A tryptophan on one of the target's helices met two leucines from the binder's CDR3 loop, making a hydrophobic focus in a site built largely from helices and loops. The target was a DinB-like domain-containing protein from Deinococcus, and the binder was a nanobody of 122 residues. All structures and binding effects described here are computed estimates that would need confirming by experiment.

Target sequence: MNTQTFVADAFEQELSMFRSALDSVAAEEFAAPRLGHSPAWHALHIAEWLRLFALQDFGATYAHLGWEGSPWTASLCGTPLVTEQAGKTAILAELDRVGAEVVAQIRSLHDEQLIDMLRAPAAPTGERQRLAGLGMQLRHTAYHRGQLKLSLKDSA

Starting nanobody: QVQLQESGGGLVQAGGSLRLSCAASGSTHSIIRTGWYRQAPGKEREFVATIPWNGKTNYADSVKGRFTISRDNAKNTVYLQMNSLKPEDTAVYYCAVLTLISEETLETRVYWGQGTQVTVSS

Here is the predicted structure of the unmutated complex.
């Protein structure tokens, strides 16, 4: 098994578990905040970070990249095509689309591309090695799956 | 970790033009959006225009067709070209940036400039 297959399989498994946790939430509760953020927010937050880093899509409109809710973030970012109010089906379809694209890209990487330095605005130098950054995105998805699952235990 | 300096404000007659500049320094690689806001005396700060690193600009309805936001990445500078100025455009204009500040939590932050005065006389 090469590195690309190992990483892609790990992403596919984590995204499947994250998707399952989101799917367990009733549609009418999907945009309701739980411990700060809604299940809808968690889904869009992960999809947006994957588009930004893994797909290097810096031209997209993003509204869910950060946890803190500055009133100025919405006007700076603009309105994305898929919002928290778009509904469970539409939000999960967006997550599925982005996740499938990310997994497919990882599987297609050549060995030399694994060590490419990608633009990463959050990194101290503004760059992050692809493989290291993919590992960070994998942990980030698991991090939010954990937060989501915990938030669901406190709801009636 | 990002500092913003606006310049280019001043006094201009109605119908005139001004070009504002917003020069960024510090951790400028962290900037993913830059925008202009304005605050007239006695009013709340309002959105004017925004530009992403790459992609489509957006404008407030009140300035569409008259104002243009643009970027010079080599200079880390964003511009607001203001044409056909009206007395109601009189305000302090502020530059703001949305930044990504944490690789571990993937957090964002908004930084502001100190503002530049634009006065449009009738």

Residues are numbered sequentially along each chain, without an antibody numbering scheme. That tryptophan was target W49, and the leucines were binder L100 and L106. Binder H29, in CDR1, lay against the target loop from P121 to G126, while framework residues Y37, R45, F47 and W112 covered target W72, S75 and L76. Every replacement was made in the binder, and each variant was built on the best design so far and compared with it.

Binding was first examined for the E107→I variant, and the predicted result was parity with the starting design. The glutamate, in CDR3, had sat near the like charge of target E68. Isoleucine removed that pairing but only grazed target G66, while binder L106 gained a backbone hydrogen bond with target W67. Removing the charge was apparently not enough to help, and the replacement was not kept.

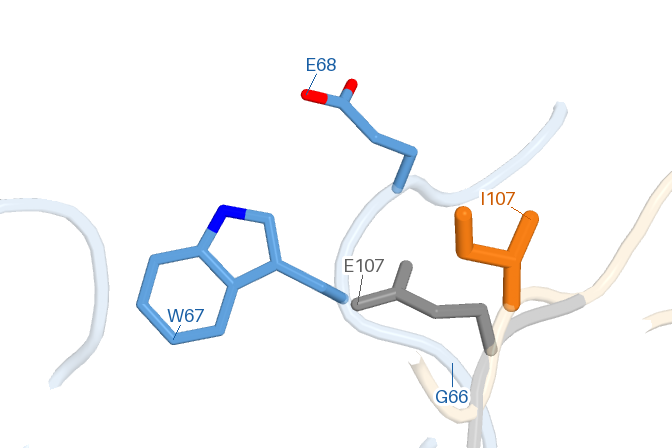
E107→I beside target G66, W67 and E68, with the old side chain gray, the new one orange and the target's residues blue. Dashes in these pictures mark polar contacts in a single prediction; the text goes by what most predictions agree on, which may be fewer bonds.

The next change was G35→D + L100→F + L106→V + T108→L, and the predicted outcome was a steep decline. The complex could no longer be modelled reliably. Binder G35 had lain just beside target L76, both leucines had rested on target W49, and T108 had met target L65 and G66. With these regions disturbed together, no single replacement could be blamed.

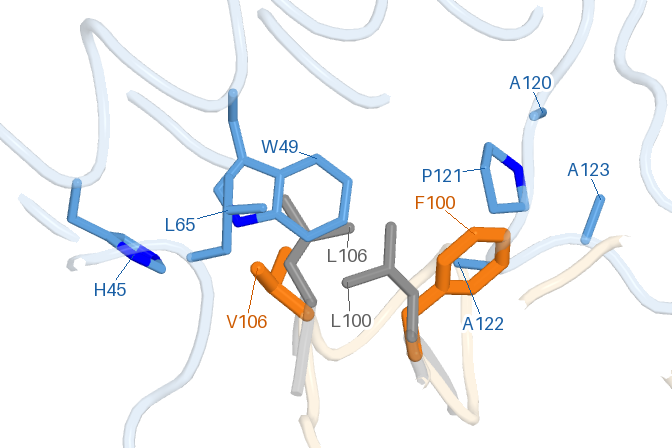
L106→V and L100→F laid onto the earlier pose, near target W49, L65 and P121.

When E107→D was introduced, predicted binding improved. Aspartate kept the negative charge on a side chain one carbon shorter. It settled against target G66 and W67 and hydrogen-bonded to the W67 backbone, so the gain plausibly came from a closer polar fit to this loop. This variant became the best design so far.

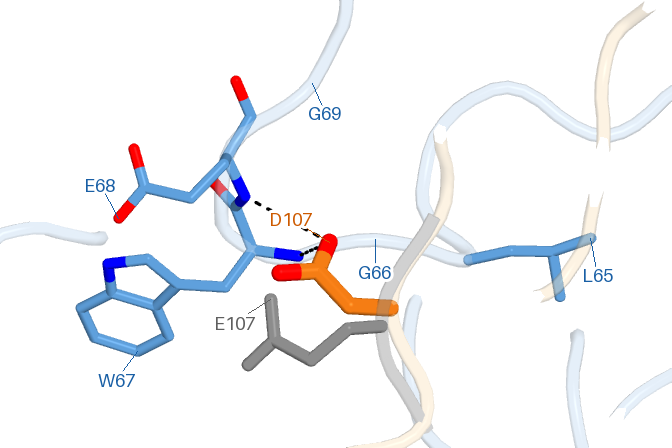
E107→D beside the target loop from L65 to G69.

The modelled interaction suffered badly with N54→D + G55→Y + V97→Q + L106→G, and no dependable binding arrangement emerged. In CDR2, N54 had shared a backbone hydrogen bond with target G59, with G55 close by. Binder V97 had only skirted target L76. Glycine at 106 removed the side chain that lay on target W49 and H140, one possible cause among several.

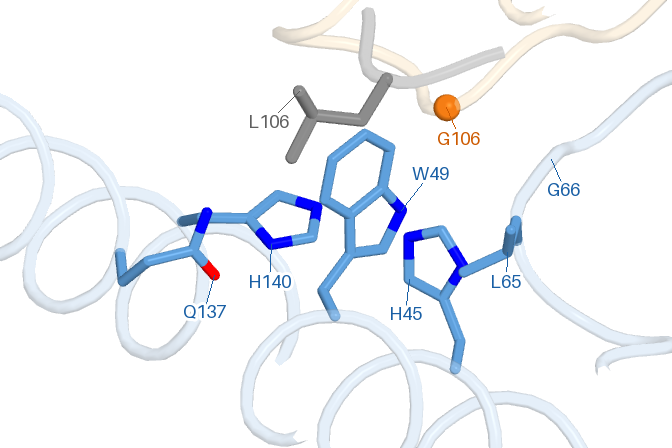
L106→G near target H45, W49 and H140.

The predicted effect of L106→T, judged against the best design so far, was neutral. The smaller, more polar threonine stayed on target W49 and exchanged H140 for H45. Binder I31 gained a hydrogen bond to target R119, while D107 lost its bond to the target W67 backbone. These gains and losses may have cancelled, and leucine was retained.

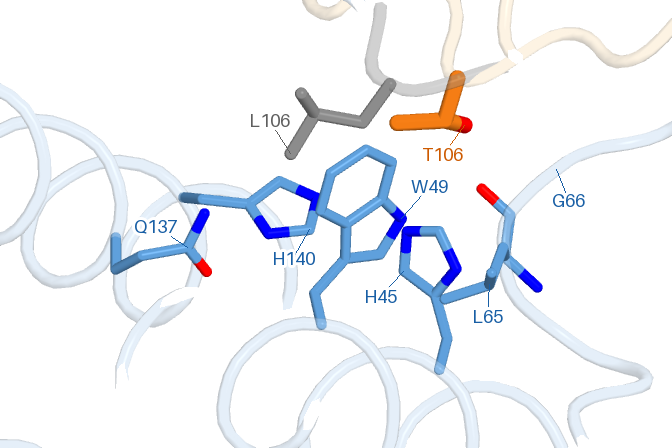
L106→T among target H45, W49 and H140.

W53→L left predicted affinity about as it was. The CDR2 tryptophan had leaned on target R119, and leucine kept that contact while also reaching target F58. A large aromatic ring seemed unnecessary here, but the replacement offered no advantage and was set aside.

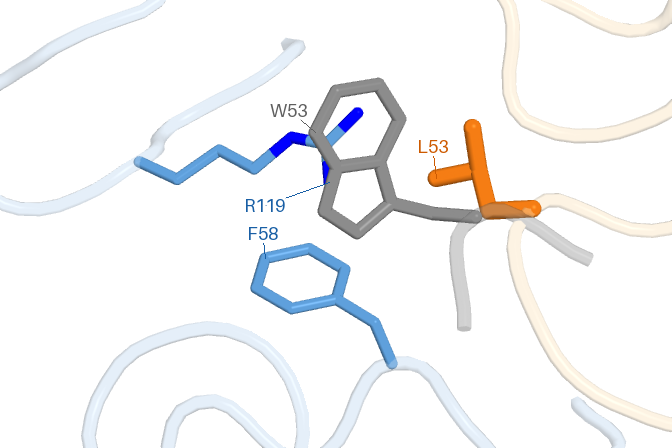
W53→L next to target F58 and R119.

For the S102→L variant, the computed result was a loss in binding. The CDR3 serine had made only glancing contact with target A122. Leucine brought a backbone hydrogen bond to that residue, but neighbouring binder E103 lost its packing on target A122 and A123 and its salt bridge with R128. The bulkier residue probably shifted the loop at a cost greater than the new bond repaid.

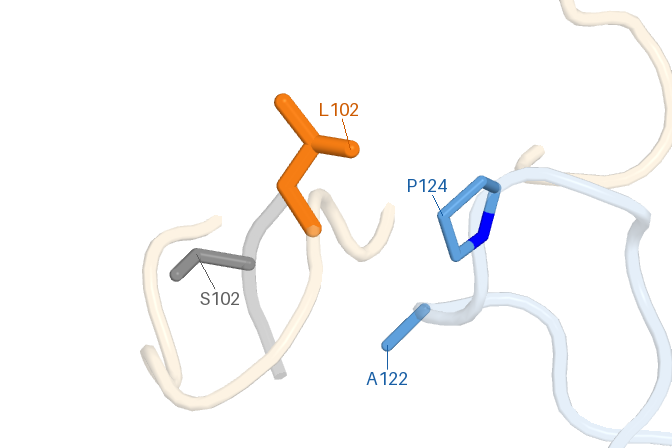
S102→L beside target A122 and P124.

Next came L100→G, and the outcome was a sharp decline in predicted binding, with no trustworthy placement of the nanobody. The leucine had bridged target W49 and L65 on one side and P121 and A122 on the other. Glycine offers nothing to fill such a space and also loosens the backbone. This lone replacement suggested that L100 was a hydrophobic anchor.

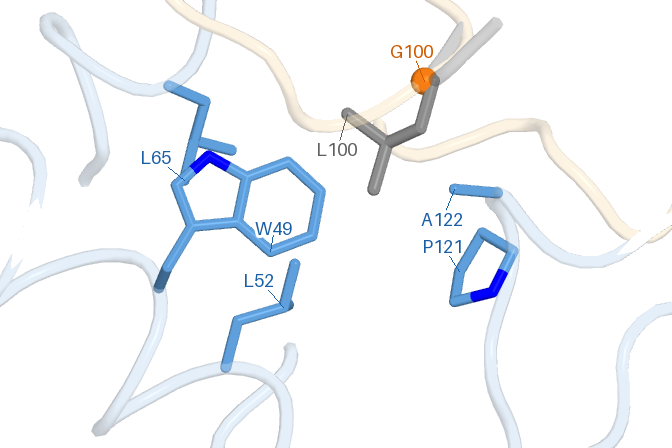
L100→G laid onto the earlier pose, among target W49, L52, L65, P121 and A122.

With I32→G + N54→Q + L100→G + L106→R introduced, predicted binding weakened greatly, and the model did not settle on a convincing complex. Binder I32 had rested on target P121, N54 had bonded to target G59, and L106 had lain on target W49 and H140. Since L100→G had been so damaging alone, little could be learned about the other replacements.

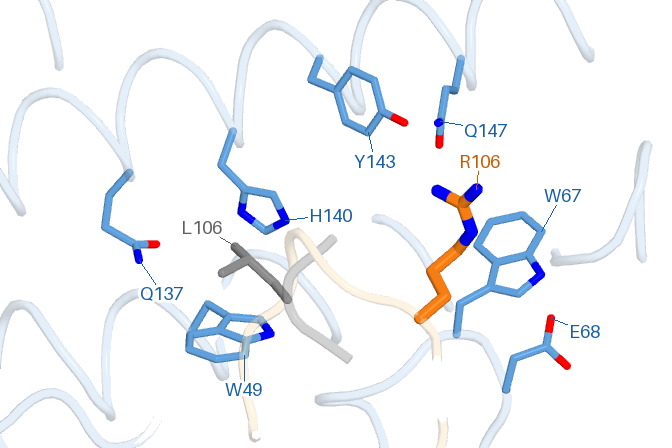
L106→R laid onto the earlier pose, near target W49, E68 and H140.

The predicted interaction also suffered heavily with S30→I + W53→Y + L98→F + D107→I, leaving the docking uncertain. Binder S30 had been marginal to target P121, W53 had met target R119, and L98 had packed against target L76. Isoleucine at 107 could not make aspartate's side-chain hydrogen bond, but it had been tolerated earlier. Crowding of target L76 by phenylalanine was another possibility, never tested alone.

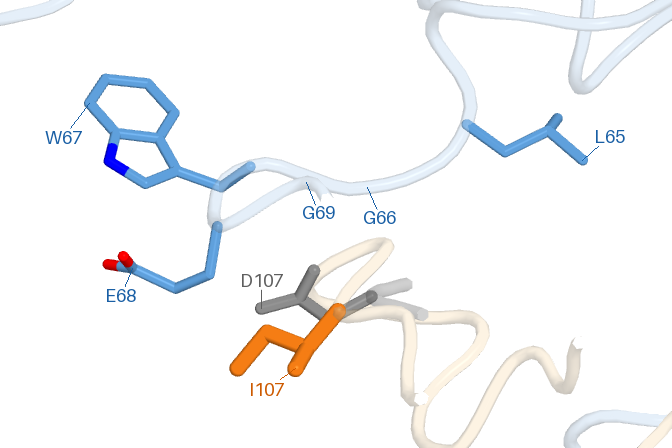
D107→I laid onto the earlier pose, beside target G66, W67 and E68.

The effect of S30→D + P52→L + G55→E + L100→F was a large reduction in predicted binding, again without a reliable structure. Binder S30, P52 and G55 had only brushed target P121, F58 and G59, respectively. Both variants carrying L100→F had now fared poorly, which hinted that a rigid ring fitted badly between target W49 and P121, although other replacements accompanied it each time.

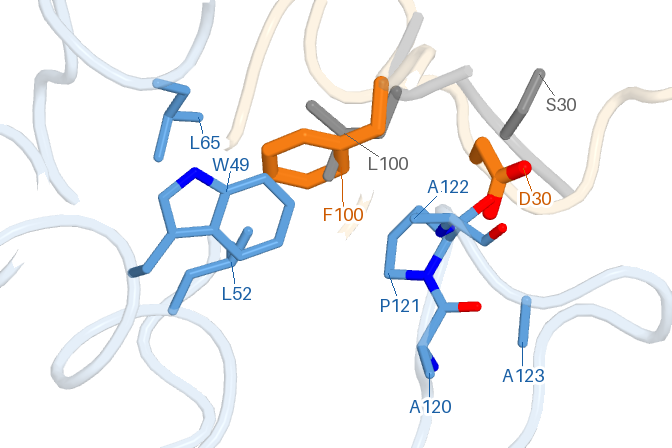
L100→F and S30→D laid onto the earlier pose, near target W49, L65 and P121.

G35→V severely weakened predicted affinity, and the nanobody could not be positioned with confidence. This CDR1 glycine had scarcely touched target L76, so lost contacts explained little. A branched side chain may have taken room needed by that leucine or by the binder's own neighbouring residues. The earlier variant containing G35→D was consistent with this reading.

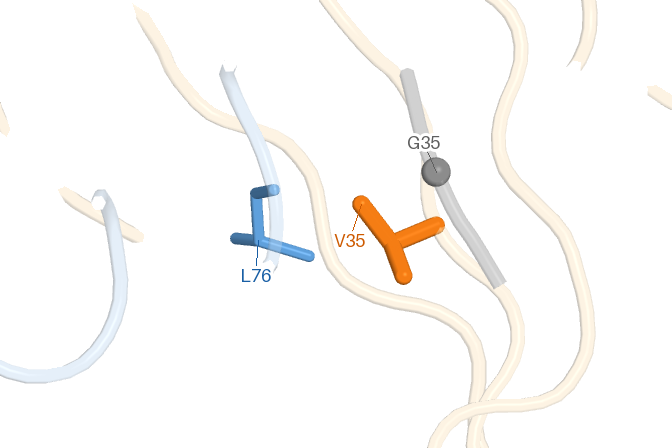
G35→V next to target L76.

For the H29→F variant, the predicted result was a large loss, with no credible bound arrangement. Histidine had packed against target P121, T125 and G126 and hydrogen-bonded to the backbone of A123 and P124. Phenylalanine supplies a ring of broadly similar size but lacks the ring nitrogens. This target loop therefore seemed to need a polar partner as well as a flat surface.

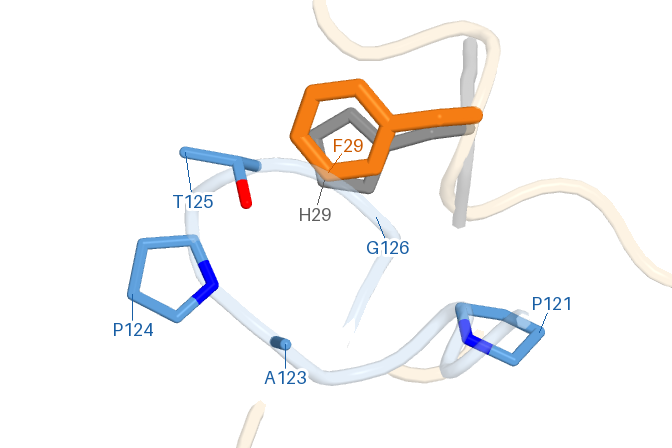
H29→F against the target loop from P121 to G126.

R33→K was then made in CDR1, and predicted binding declined steeply, leaving no well-defined complex. Arginine had lain along target L76 and hydrogen-bonded to the backbone of F58 and A60. Lysine keeps the charge and much of the length, but its single amino group may have been unable to satisfy the same backbone partners.

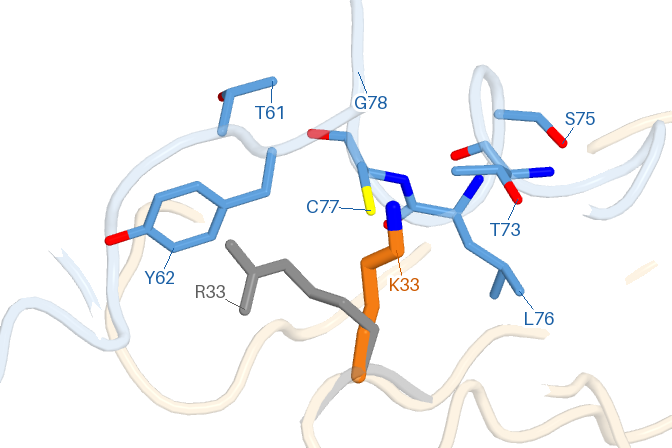
R33→K laid onto the earlier pose, near target T61, Y62 and L76.

When R33→S was introduced, predicted binding improved greatly. Serine gave up the bonds to target F58 and A60, but stayed against L76 and hydrogen-bonded to its backbone. Binder W53 now reached target L52, Y62 and the F58 backbone, while binder I32 lost contact with target P121. Taken with the lysine result, this suggested that the site preferred a small polar residue and accommodated a long charged one only when its hydrogen bonds fitted. This variant became the best design so far.

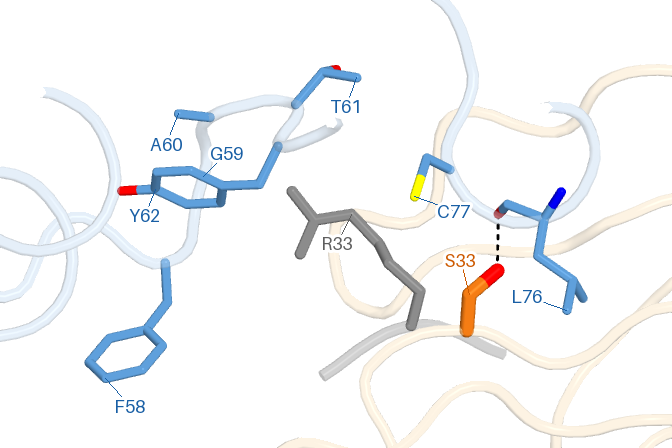
R33→S near target F58, A60, Y62 and L76.

The modelled interaction suffered severely with L98→I + L100→D + S102→N + D107→F, and the binding mode became unreliable. In the parent design, L98 packed on target T73 and L76, S102 hydrogen-bonded to target A122 and R128, and D107 bonded to target W67. Aspartate at 100 would put a charge into the hydrophobic space beside target W49, a likely cause that this variant did not isolate.

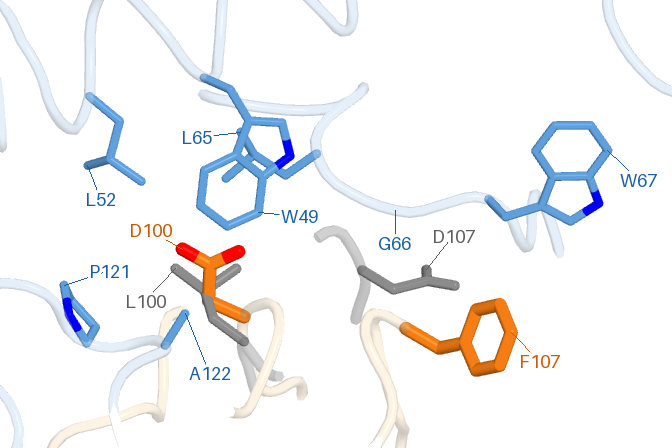
D107→F and L100→D laid onto the earlier pose, near target W49, L65 and W67.

The effect of W53→L, now with serine at 33, was predicted to be neutral. Tryptophan had touched target L52, F58, Y62 and P121, whereas leucine retained only F58. The contacts did not explain why so little changed, and the result cautioned against crediting the R33→S gain to the tryptophan's new partners. W53 stayed.

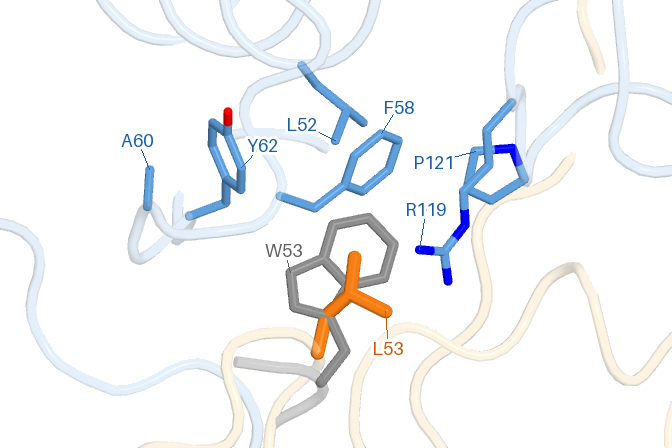
W53→L among target L52, F58, Y62 and P121.

T34→Y + L106→T + D107→R + T108→S improved predicted affinity. Binder T106 packed on target H45, W49 and H140, hydrogen-bonded to H45 and shared a backbone bond with W67. R107 gave up aspartate's contacts with target G66 and W67 and formed a salt bridge with E68. S108 left target L65 and G66 to hydrogen-bond with E68 too, while Y34, like the threonine before it, hardly reached target L76. The polar network around E68 was a plausible source of the gain, but no replacement could be credited individually, and L106→T alone had been neutral. The whole set was kept.

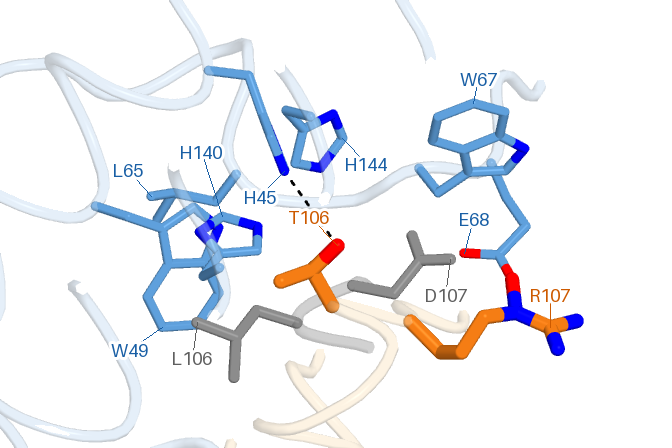
L106→T and D107→R near target H45, W49, E68 and H140.

This last variant was the best overall, with a confidently modelled interface and far better predicted binding than the start. It carried R33→S + T34→Y + L106→T + E107→R + T108→S, position 107 having passed through aspartate.

Final nanobody: QVQLQESGGGLVQAGGSLRLSCAASGSTHSIISYGWYRQAPGKEREFVATIPWNGKTNYADSVKGRFTISRDNAKNTVYLQMNSLKPEDTAVYYCAVLTLISEETTRSRVYWGQGTQVTVSS

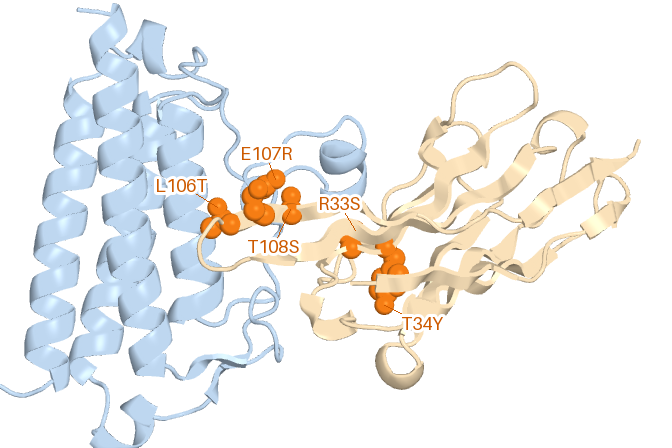
The whole final complex, with the target pale blue, the binder pale orange and the side chains that differ from the start as orange spheres.

The predictions favored a binder with leucine at 100, filling the space among target W49, L65, P121 and A122, and histidine at 29, bonding to the backbone of the target's A123 and P124. Around target L76 they favored small residues, serine at 33 and glycine at 35, alongside packing from binder L98 and V110. The framework contacts with target W72 and S75 persisted, though they were never varied.

Elsewhere the predictions favored polar partners: E103 paired with target R128, and position 107 either bonded to the target W67 backbone as aspartate or, together with T106 and S108, paired with target E68 as arginine. Position 53 accepted tryptophan or leucine, and position 106 leucine or threonine. The computed results argued against glycine at 100, phenylalanine at 29, lysine at 33, valine at 35 and, less strongly, leucine at 102.